Designing a minibinder against a bacterial phosphomevalonate dehydratase small subunit-like domain-containing protein

Target sequence: MSTTTPTTRQDAGQAPGAHETRTFLLHGRRVVGGRAEGEALVTRDRISGWGGIDPRTGTVIETRHELRGVSFAGKVLVFPGAKGSSGWSSQFHIARLAGAAPVAMLFNEMTTKMALGAVVTHAPALTDFDRDPLSLIRTGDWVVVDADRGVVEVTRRVAPLP

Starting binder: MIEFSKEEIDIILKALEEYLDSDDDEDTLYEFVVSALLIMKDFGFNPKIKAKGLREDFKKQLKKFKKFLKKKK

Predicted starting complex, target first:
């Protein structure tokens, strides 16, 4: 007589960094397909390419920009859109070649320079959201971008109520 | 190398054509041509563009680039 008893152990504690979280979805229109995830970096300031970023480090360098000195490398970048010259895309293209591009781009303003820049950055990108990502996503949220389905999943750590 | 979708290639070509038709000054044109050259090189196409006659050289290279893209399919 053979008795097979699967032993299942559940750890008593939470994994490191596990806390109360809140998860919600946004839906947008695909500009560049694919799937990526990372920490959100959110700004309400449009980003300029030439003179606005250092593409070798993926850092915002525009003097009066709210992200001045902050790198978007490896982040889910959430911003209104592009400003400046039609050569905008070259700076984000160089950032990709340097390994310093955002892993995904979520933006509201679809212009020719923004669309071209998103494509050559070759990272998942969405626009035309059902709800404004600038209002709902905060810097530091964990964001999963599924551009093929037009879905953004946002996970935020919340403090317990007092 | 990098594979662009048909939709992404359409975005690239539409943007390159729209800028070619603009009346922007030479400094704005230069910045855009730099972007276009990076894109074309990403496909393995090596355009030849001189600073003098930039718009006309770019126009010719864009036509060659379109033919190059069709042959790669």
């Amino acid at each position: 007589m053979s008795t097979t008893t699967p032993t299942t152990r559940q750890d008593a504690g939470q994994a490191p960094g596990a806390h109360e979280t809140r998860t919600f979805l946004l839906h947008g229109r695909r500009v560049v397909g694919g799937r990526a995830e990372g920490e959100a970096l959110v700004t309400r300031d449009r980003i300029s390419g030439w003179g606005g970023i250092d593409p070798r480090t993926g850092t915002v360098i525009e003097t009066r920009h709210e992200l001045r000195g902050v790198s978007f490398a490896g982040k889910v970048l959430v911003f209104p859109g592009a400003k400046g010259s039609s050569g905008w895309s070259s700076q984000f293209h160089i950032a990709r070649l340097a390994g310093a591009a955002p892993v995904a781009m979520l933006f509201n303003e679809m212009t020719t320079k923004m669309a071209l820049g998103a494509v050559v950055t070759h990272a998942p990108a969405l626009t035309d959201f059902d709800r404004d990502p600038l209002s709902l996503i905060r810097t530091g949220d964990w964001v999963v971008v599924d551009a093929d389905r037009g879905v953004v999943e946002v996970t935020r750590r919340v403090a317990p109520l007092p | 190398m990098i594979e662009f979708s048909k939709e992404e290639i359409d975005i690239i070509l539409k943007a390159l054509e729209e800028y070619l038709d603009s009346d922007d000054d030479e400094d704005t044109l230069y910045e855009f041509v730099v972007s276009a050259l990076l894109i074309m090189k990403d496909f393995g196409f090596n355009p030849k563009i001189k600073a003098k006659g930039l718009r006309e050289d770019f126009k010719k290279q864009l036509k060659k680039f379109k033919k190059f893209l069709k042959k790669k399919k």

All structures and binding outcomes here were predicted by computation, not measured.

Step 1. In the variant with F to N at position 32, predicted recognition of the target was far poorer. F32, on the binder's second helix, had only grazed target S86 and G87. The variant could not be placed on the target with confidence, so no new contacts could explain the drop. The starting design stayed the reference.

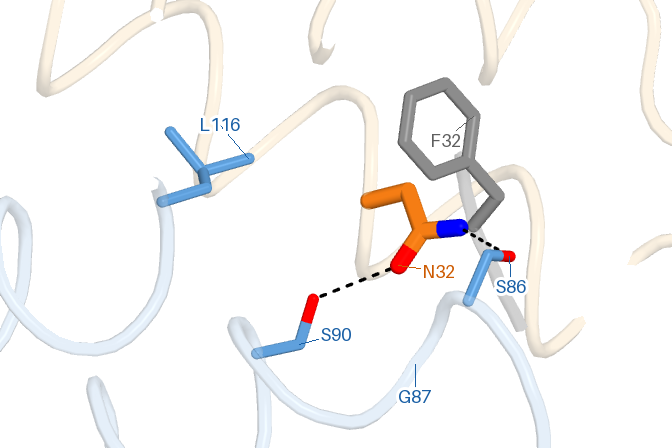
F to N at position 32 near target S86, G87, S90 and L116, with the old side chain gray, the new one orange and target residues blue. The close-ups each come from a single predicted structure, whose polar contacts are dashed; the text goes by what most predictions agree on, which may be fewer bonds.

Step 2. Against the target, F to Y at position 4 made for a far better predicted binder. In the binder's N-terminal loop, F4 had rested on target V119. Y4 kept that contact and added a hydrogen bond to target R96, so the hydroxyl probably suited the polar edge of this hydrophobic patch. Binder Y19 also reached target K113, and binder S35 traded a hydrogen bond to target S89 for one to the G87 backbone. This became the reference.

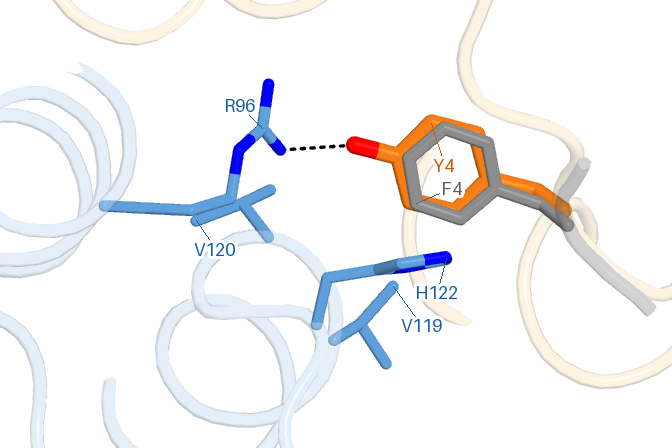
F to Y at position 4, with target R96, V119, V120 and H122.

Step 3. With E to Q at position 31 and S to A at position 35, the reference was outperformed in predicted binding. On the second helix, Q31 lay against target W50 and hydrogen-bonded to target S85, just as E31 had. A35 gave up the serine's hydrogen bonds to the target backbone at G87 and S90 and nestled against those residues instead. Shedding a charge beside a tryptophan or fitting a methyl group into a tight spot could have helped, but the effects were not separated. Both replacements were carried forward.

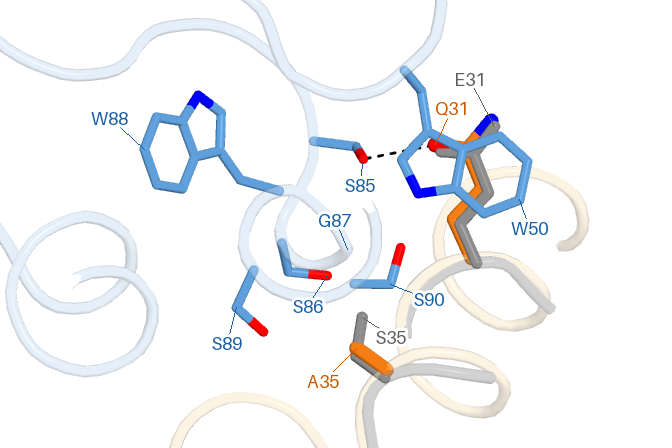
E to Q at position 31 and S to A at position 35, with target W50 and S85 through S90.

Step 4. The mutant with Y to W at position 19 was expected to bind less avidly than the reference. Y19, on the first helix, had touched target S86, T112 and K113 and hydrogen-bonded to the K113 backbone. W19 made only a hydrogen bond to S86. In these surroundings, the larger ring apparently gained too little to repay the lost contacts, and it was not kept.

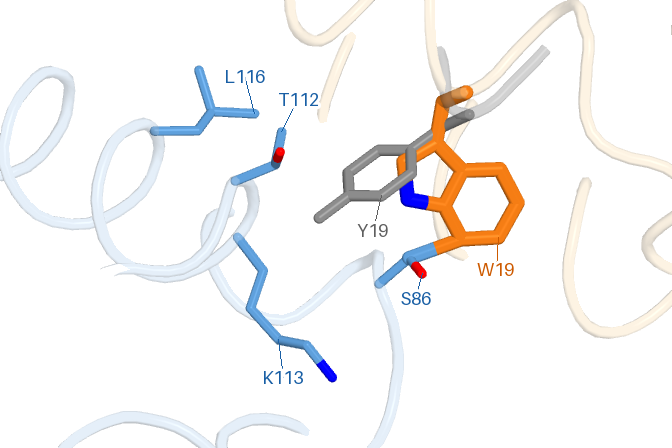
Y to W at position 19, with target S86, T112, K113 and L116.

Step 5. When Y to L at position 4 and I to V at position 11 were applied, predicted contact with the target weakened greatly. Y4 had engaged target R96 and V119, while I11 on the first helix had covered target A115 and V119. No reliable pose emerged. Shrinking two side chains around V119 may have left that patch poorly covered, though neither could be blamed alone. The reference stood.

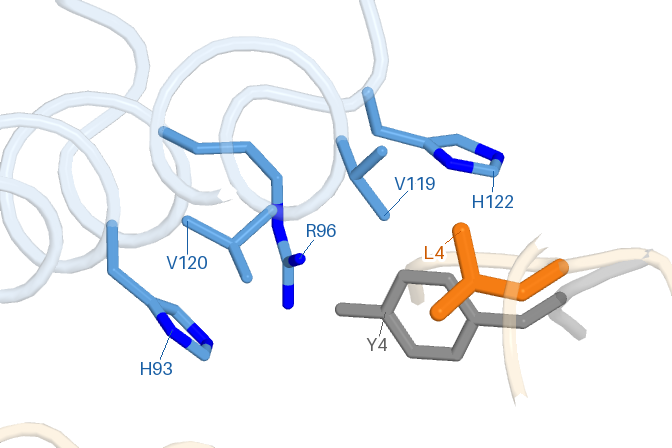
Y to L at position 4, with the variant laid onto the earlier design's pose, near target H93, R96, V119, V120 and H122.

Step 6. After I to R at position 2 and E to R at position 18, the modelled binder held on about as tightly as the reference. I2 had touched target R96 and H122, whereas R2 kept only H122, which binder Y4 now also touched and hydrogen-bonded to. R18 preserved the glutamate's packing and hydrogen bond with target T112, suggesting that a long polar side chain of either charge could serve there. Neither replacement was adopted.

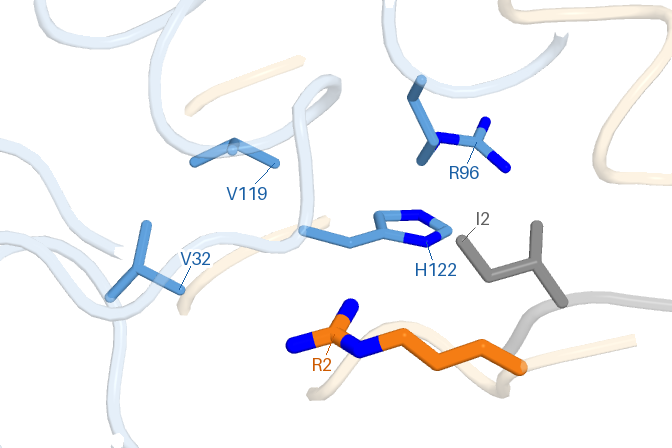
I to R at position 2, with target V32, R96, V119 and H122.

Step 7. In the variant with I to Q at position 2 and A to H at position 35, computed recognition was far poorer. Q2 hydrogen-bonded to target H122 but no longer touched R96. H35 left target G87 and formed hydrogen bonds to S89 and H93. Despite these bonds, binder I12 came off target L116, binder Q31 came off W50, and binder Y19 lost its bond to K113. The histidine may have been too bulky to let the helices settle. The pair was dropped.

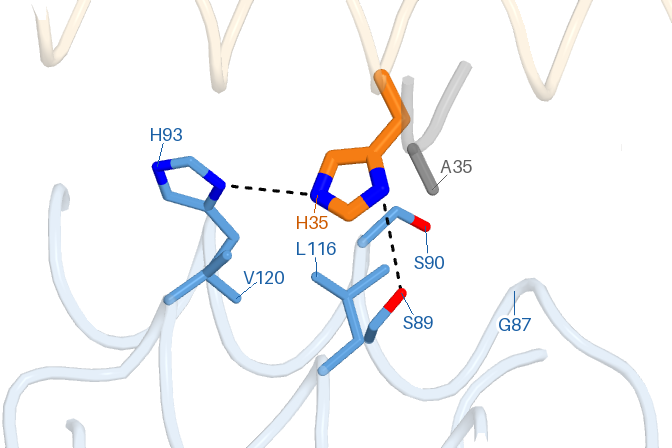
A to H at position 35, with target G87, S89, S90, H93, L116 and V120.

Step 8. Against the target, Y to W at position 19 with A to E at position 35 made for a far worse predicted binder. W19 exchanged the tyrosine's contacts for packing against target L116. E35 hydrogen-bonded to target S89 and H93, as the histidine had, while binder Q31 lost both W50 and S85. This again suggested crowding at position 35, though the tryptophan may have shared the cost. The reference was retained.

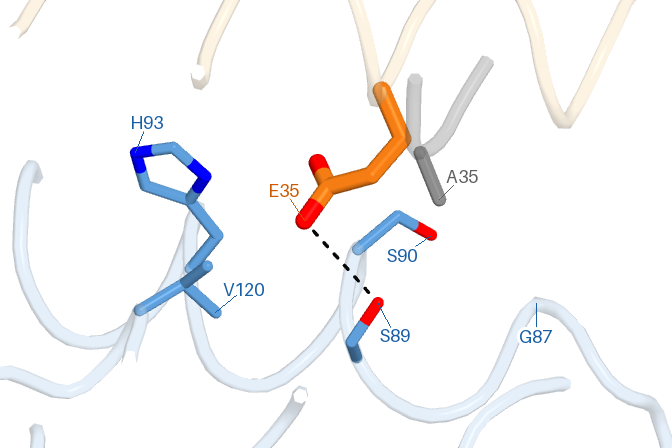
A to E at position 35, with target G87, S89, S90, H93 and V120.

Step 9. With D to E at position 24 and A to I at position 35, the reference remained by far the better predicted binder. D24, in the loop between the helices, had only brushed target S86, while A35 had sat against G87 and S90. The variant had no trustworthy pose. All three larger residues at position 35 had now accompanied steep declines, which pointed to size rather than polarity, although each came with a second replacement.

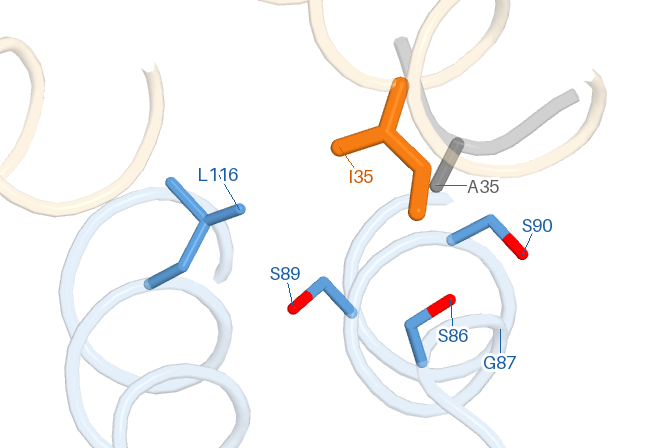
A to I at position 35, with target S86, G87, S89, S90 and L116.

Step 10. The mutant with Y to W at position 19 and F to N at position 32 was expected to bind more avidly than the reference. W19 left the tyrosine's partners for target L116, which binder I11 now reached too. Where F32 had skimmed the target, N32 hydrogen-bonded to S86 and the G87 backbone. A salt bridge from binder E7 to target R30 was lost. Each replacement had lowered predicted binding alone, so perhaps removing the phenyl ring made room for the tryptophan while the amide satisfied the target's polar loop. However, N32 had first been tried before steps 2 and 3, so those changes might also have mattered. The pair became the new reference.

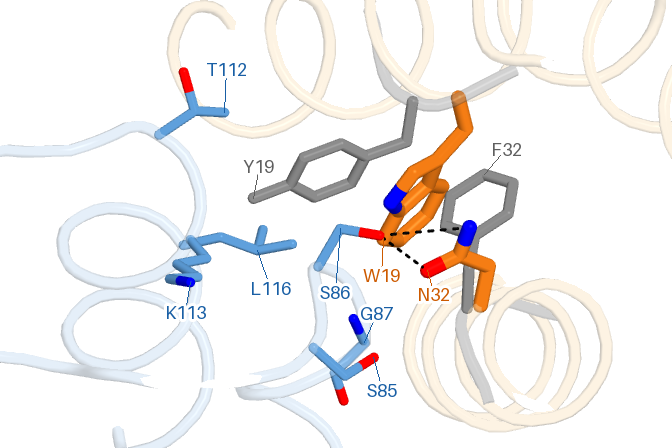
Y to W at position 19 and F to N at position 32, with target S85, S86, G87, T112, K113 and L116.

Step 11. When E to A at position 3 was applied, predicted contact with the target weakened. Both side chains made only glancing contact with target H122 from the N-terminal loop, so the contacts did not explain the result. E3 was kept.

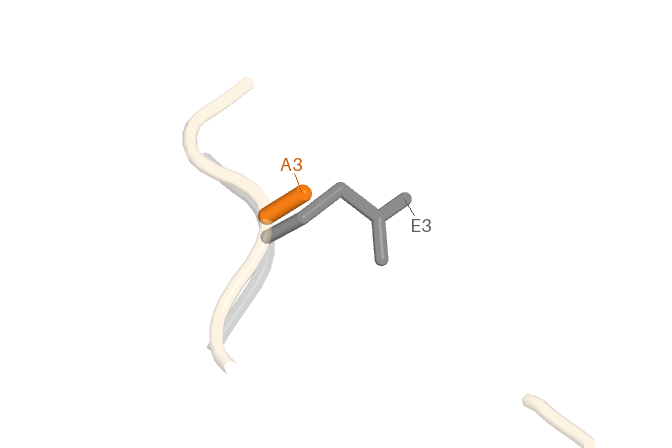
E to A at position 3, with no target residue close enough to be drawn.

Step 12. After L to Y at position 20, the modelled binder held on far more loosely than the reference. Neither residue touched the target consistently, yet binder A35 lost its contact with target G87. The leucine may have helped hold the binder's helices in place, and it stayed.

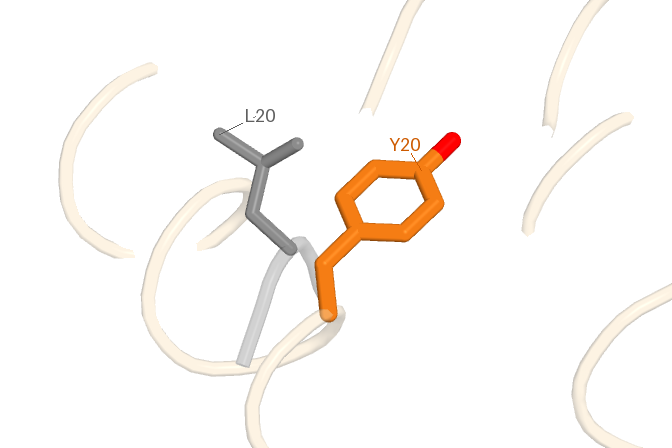
L to Y at position 20, with the old binder laid onto the new pose and no target residue close enough to be drawn.

Step 13. In the variant with I to F at position 11, predicted recognition was far poorer. I11 had fitted against target A115, L116 and V119. F11 touched V119 and H122 instead, and the binder took a different pose. The rigid ring probably could not fit the space the isoleucine had filled, and it was discarded.

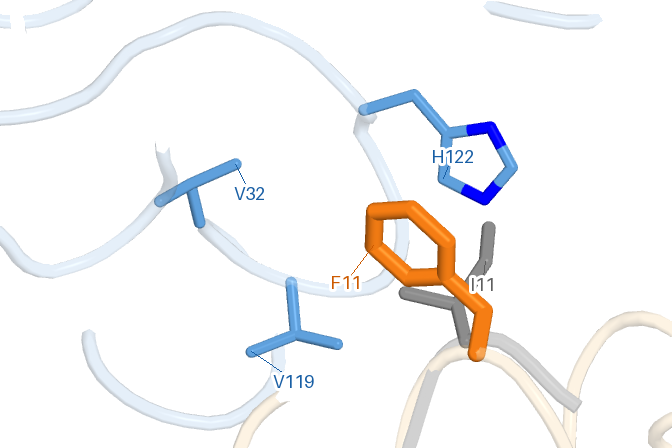
I to F at position 11, with the old binder laid onto the new pose, near target V32, V119 and H122.

Step 14. Against the target, D to R at position 10 with N to E at position 46 made for a worse predicted binder. Neither position, one on the first helix and one in a loop, had lasting target contacts before or after. Binder Y4 regained a hydrogen bond to target R96 and binder W19 touched S86, but binder I11 lost L116 and binder E18 lost T112. Any effect was presumably indirect, and the reference was unchanged.

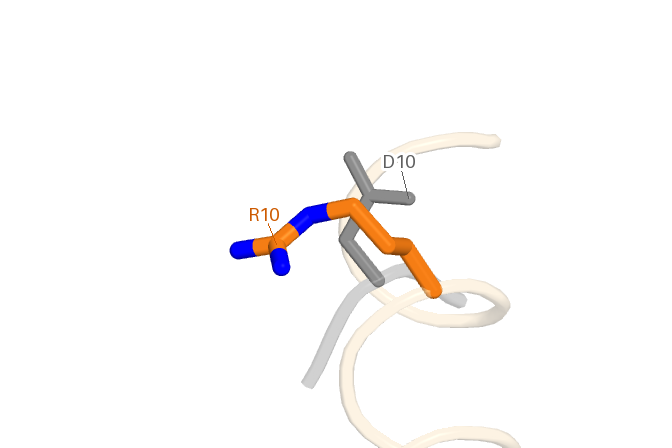
D to R at position 10, with no target residue close enough to be drawn.

Step 15. With Y to N at position 4 and E to D at position 7, the reference was again much the better predicted binder. Y4 had lain against target V119 and H122, while E7 had no stable partner. The variant could not be positioned reliably. As in step 5, losing the aromatic ring was a plausible cause, though it was not isolated.

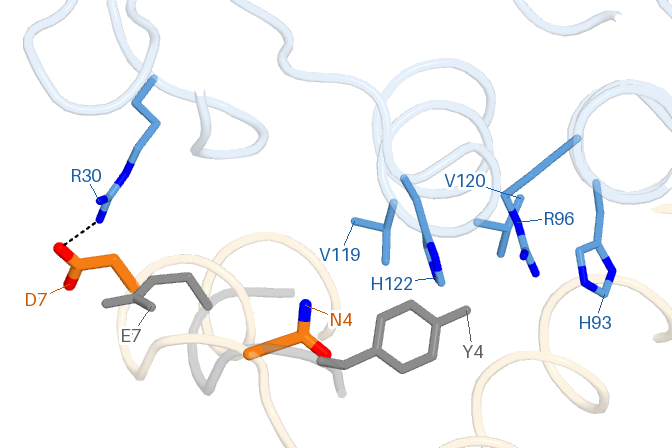
Y to N at position 4 and E to D at position 7, with target R30, H93, R96, V119, V120 and H122.

Step 16. The mutant with S to A at position 22 and I to L at position 39 was expected to bind far less avidly than the reference. Position 22, in the connecting loop, stayed clear of the target. I39 had packed against target L116 and V120, but L39 only skimmed them and H93. Binder E7 regained its salt bridge to target R30, while binder I11, V34 and A35 lost L116, W50 and G87, respectively. The leucine's different branching probably spoiled the fit, though A22 could not be ruled out. Neither was kept.

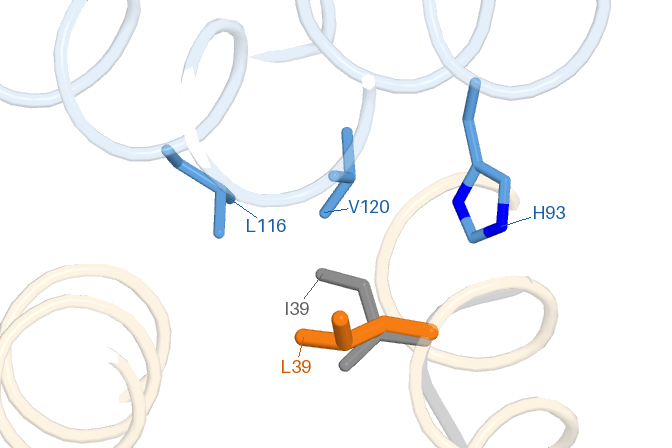
I to L at position 39, with target H93, L116 and V120.

The best design came from step 10 and carried Y4, W19, Q31, N32 and A35. It had a confidently modelled interface and was predicted to bind far better than the start.

Final binder: MIEYSKEEIDIILKALEEWLDSDDDEDTLYQNVVAALLIMKDFGFNPKIKAKGLREDFKKQLKKFKKFLKKKK

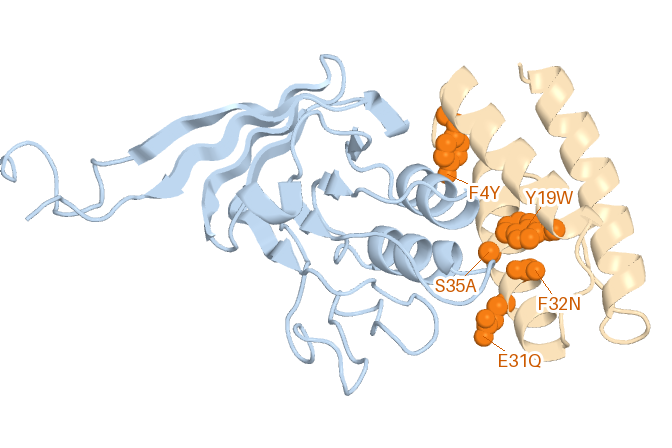
The final complex, with the target pale blue, the binder pale orange and side chains that differ from the start shown as orange spheres.

The predictions favored close hydrophobic coverage of target A115, L116, V119 and V120, supplied by binder I11, I12, A15, W19 and I39. Isoleucine appeared to suit positions 11 and 39, and position 4 favored an aromatic ring, preferably tyrosine, beside target V119 and H122. On the second helix, the favored design had a small residue at position 35 against target G87 and S90, and neutral amides at positions 31 and 32 bonding to the S85 to G87 loop. W19 and N32 helped only when present together. Binder Y30, Q31 and V34 covered target W50, and binder L38 met S90, H93 and I94. Binder D42 paired with target R96, and a long polar residue at position 18 reached T112.

The predictions argued against bulk at position 35, even when it added hydrogen bonds, and against removing the ring at position 4 or reshaping either isoleucine. They also discouraged treating residues with little or no target contact, such as binder E3 and L20, as free to change.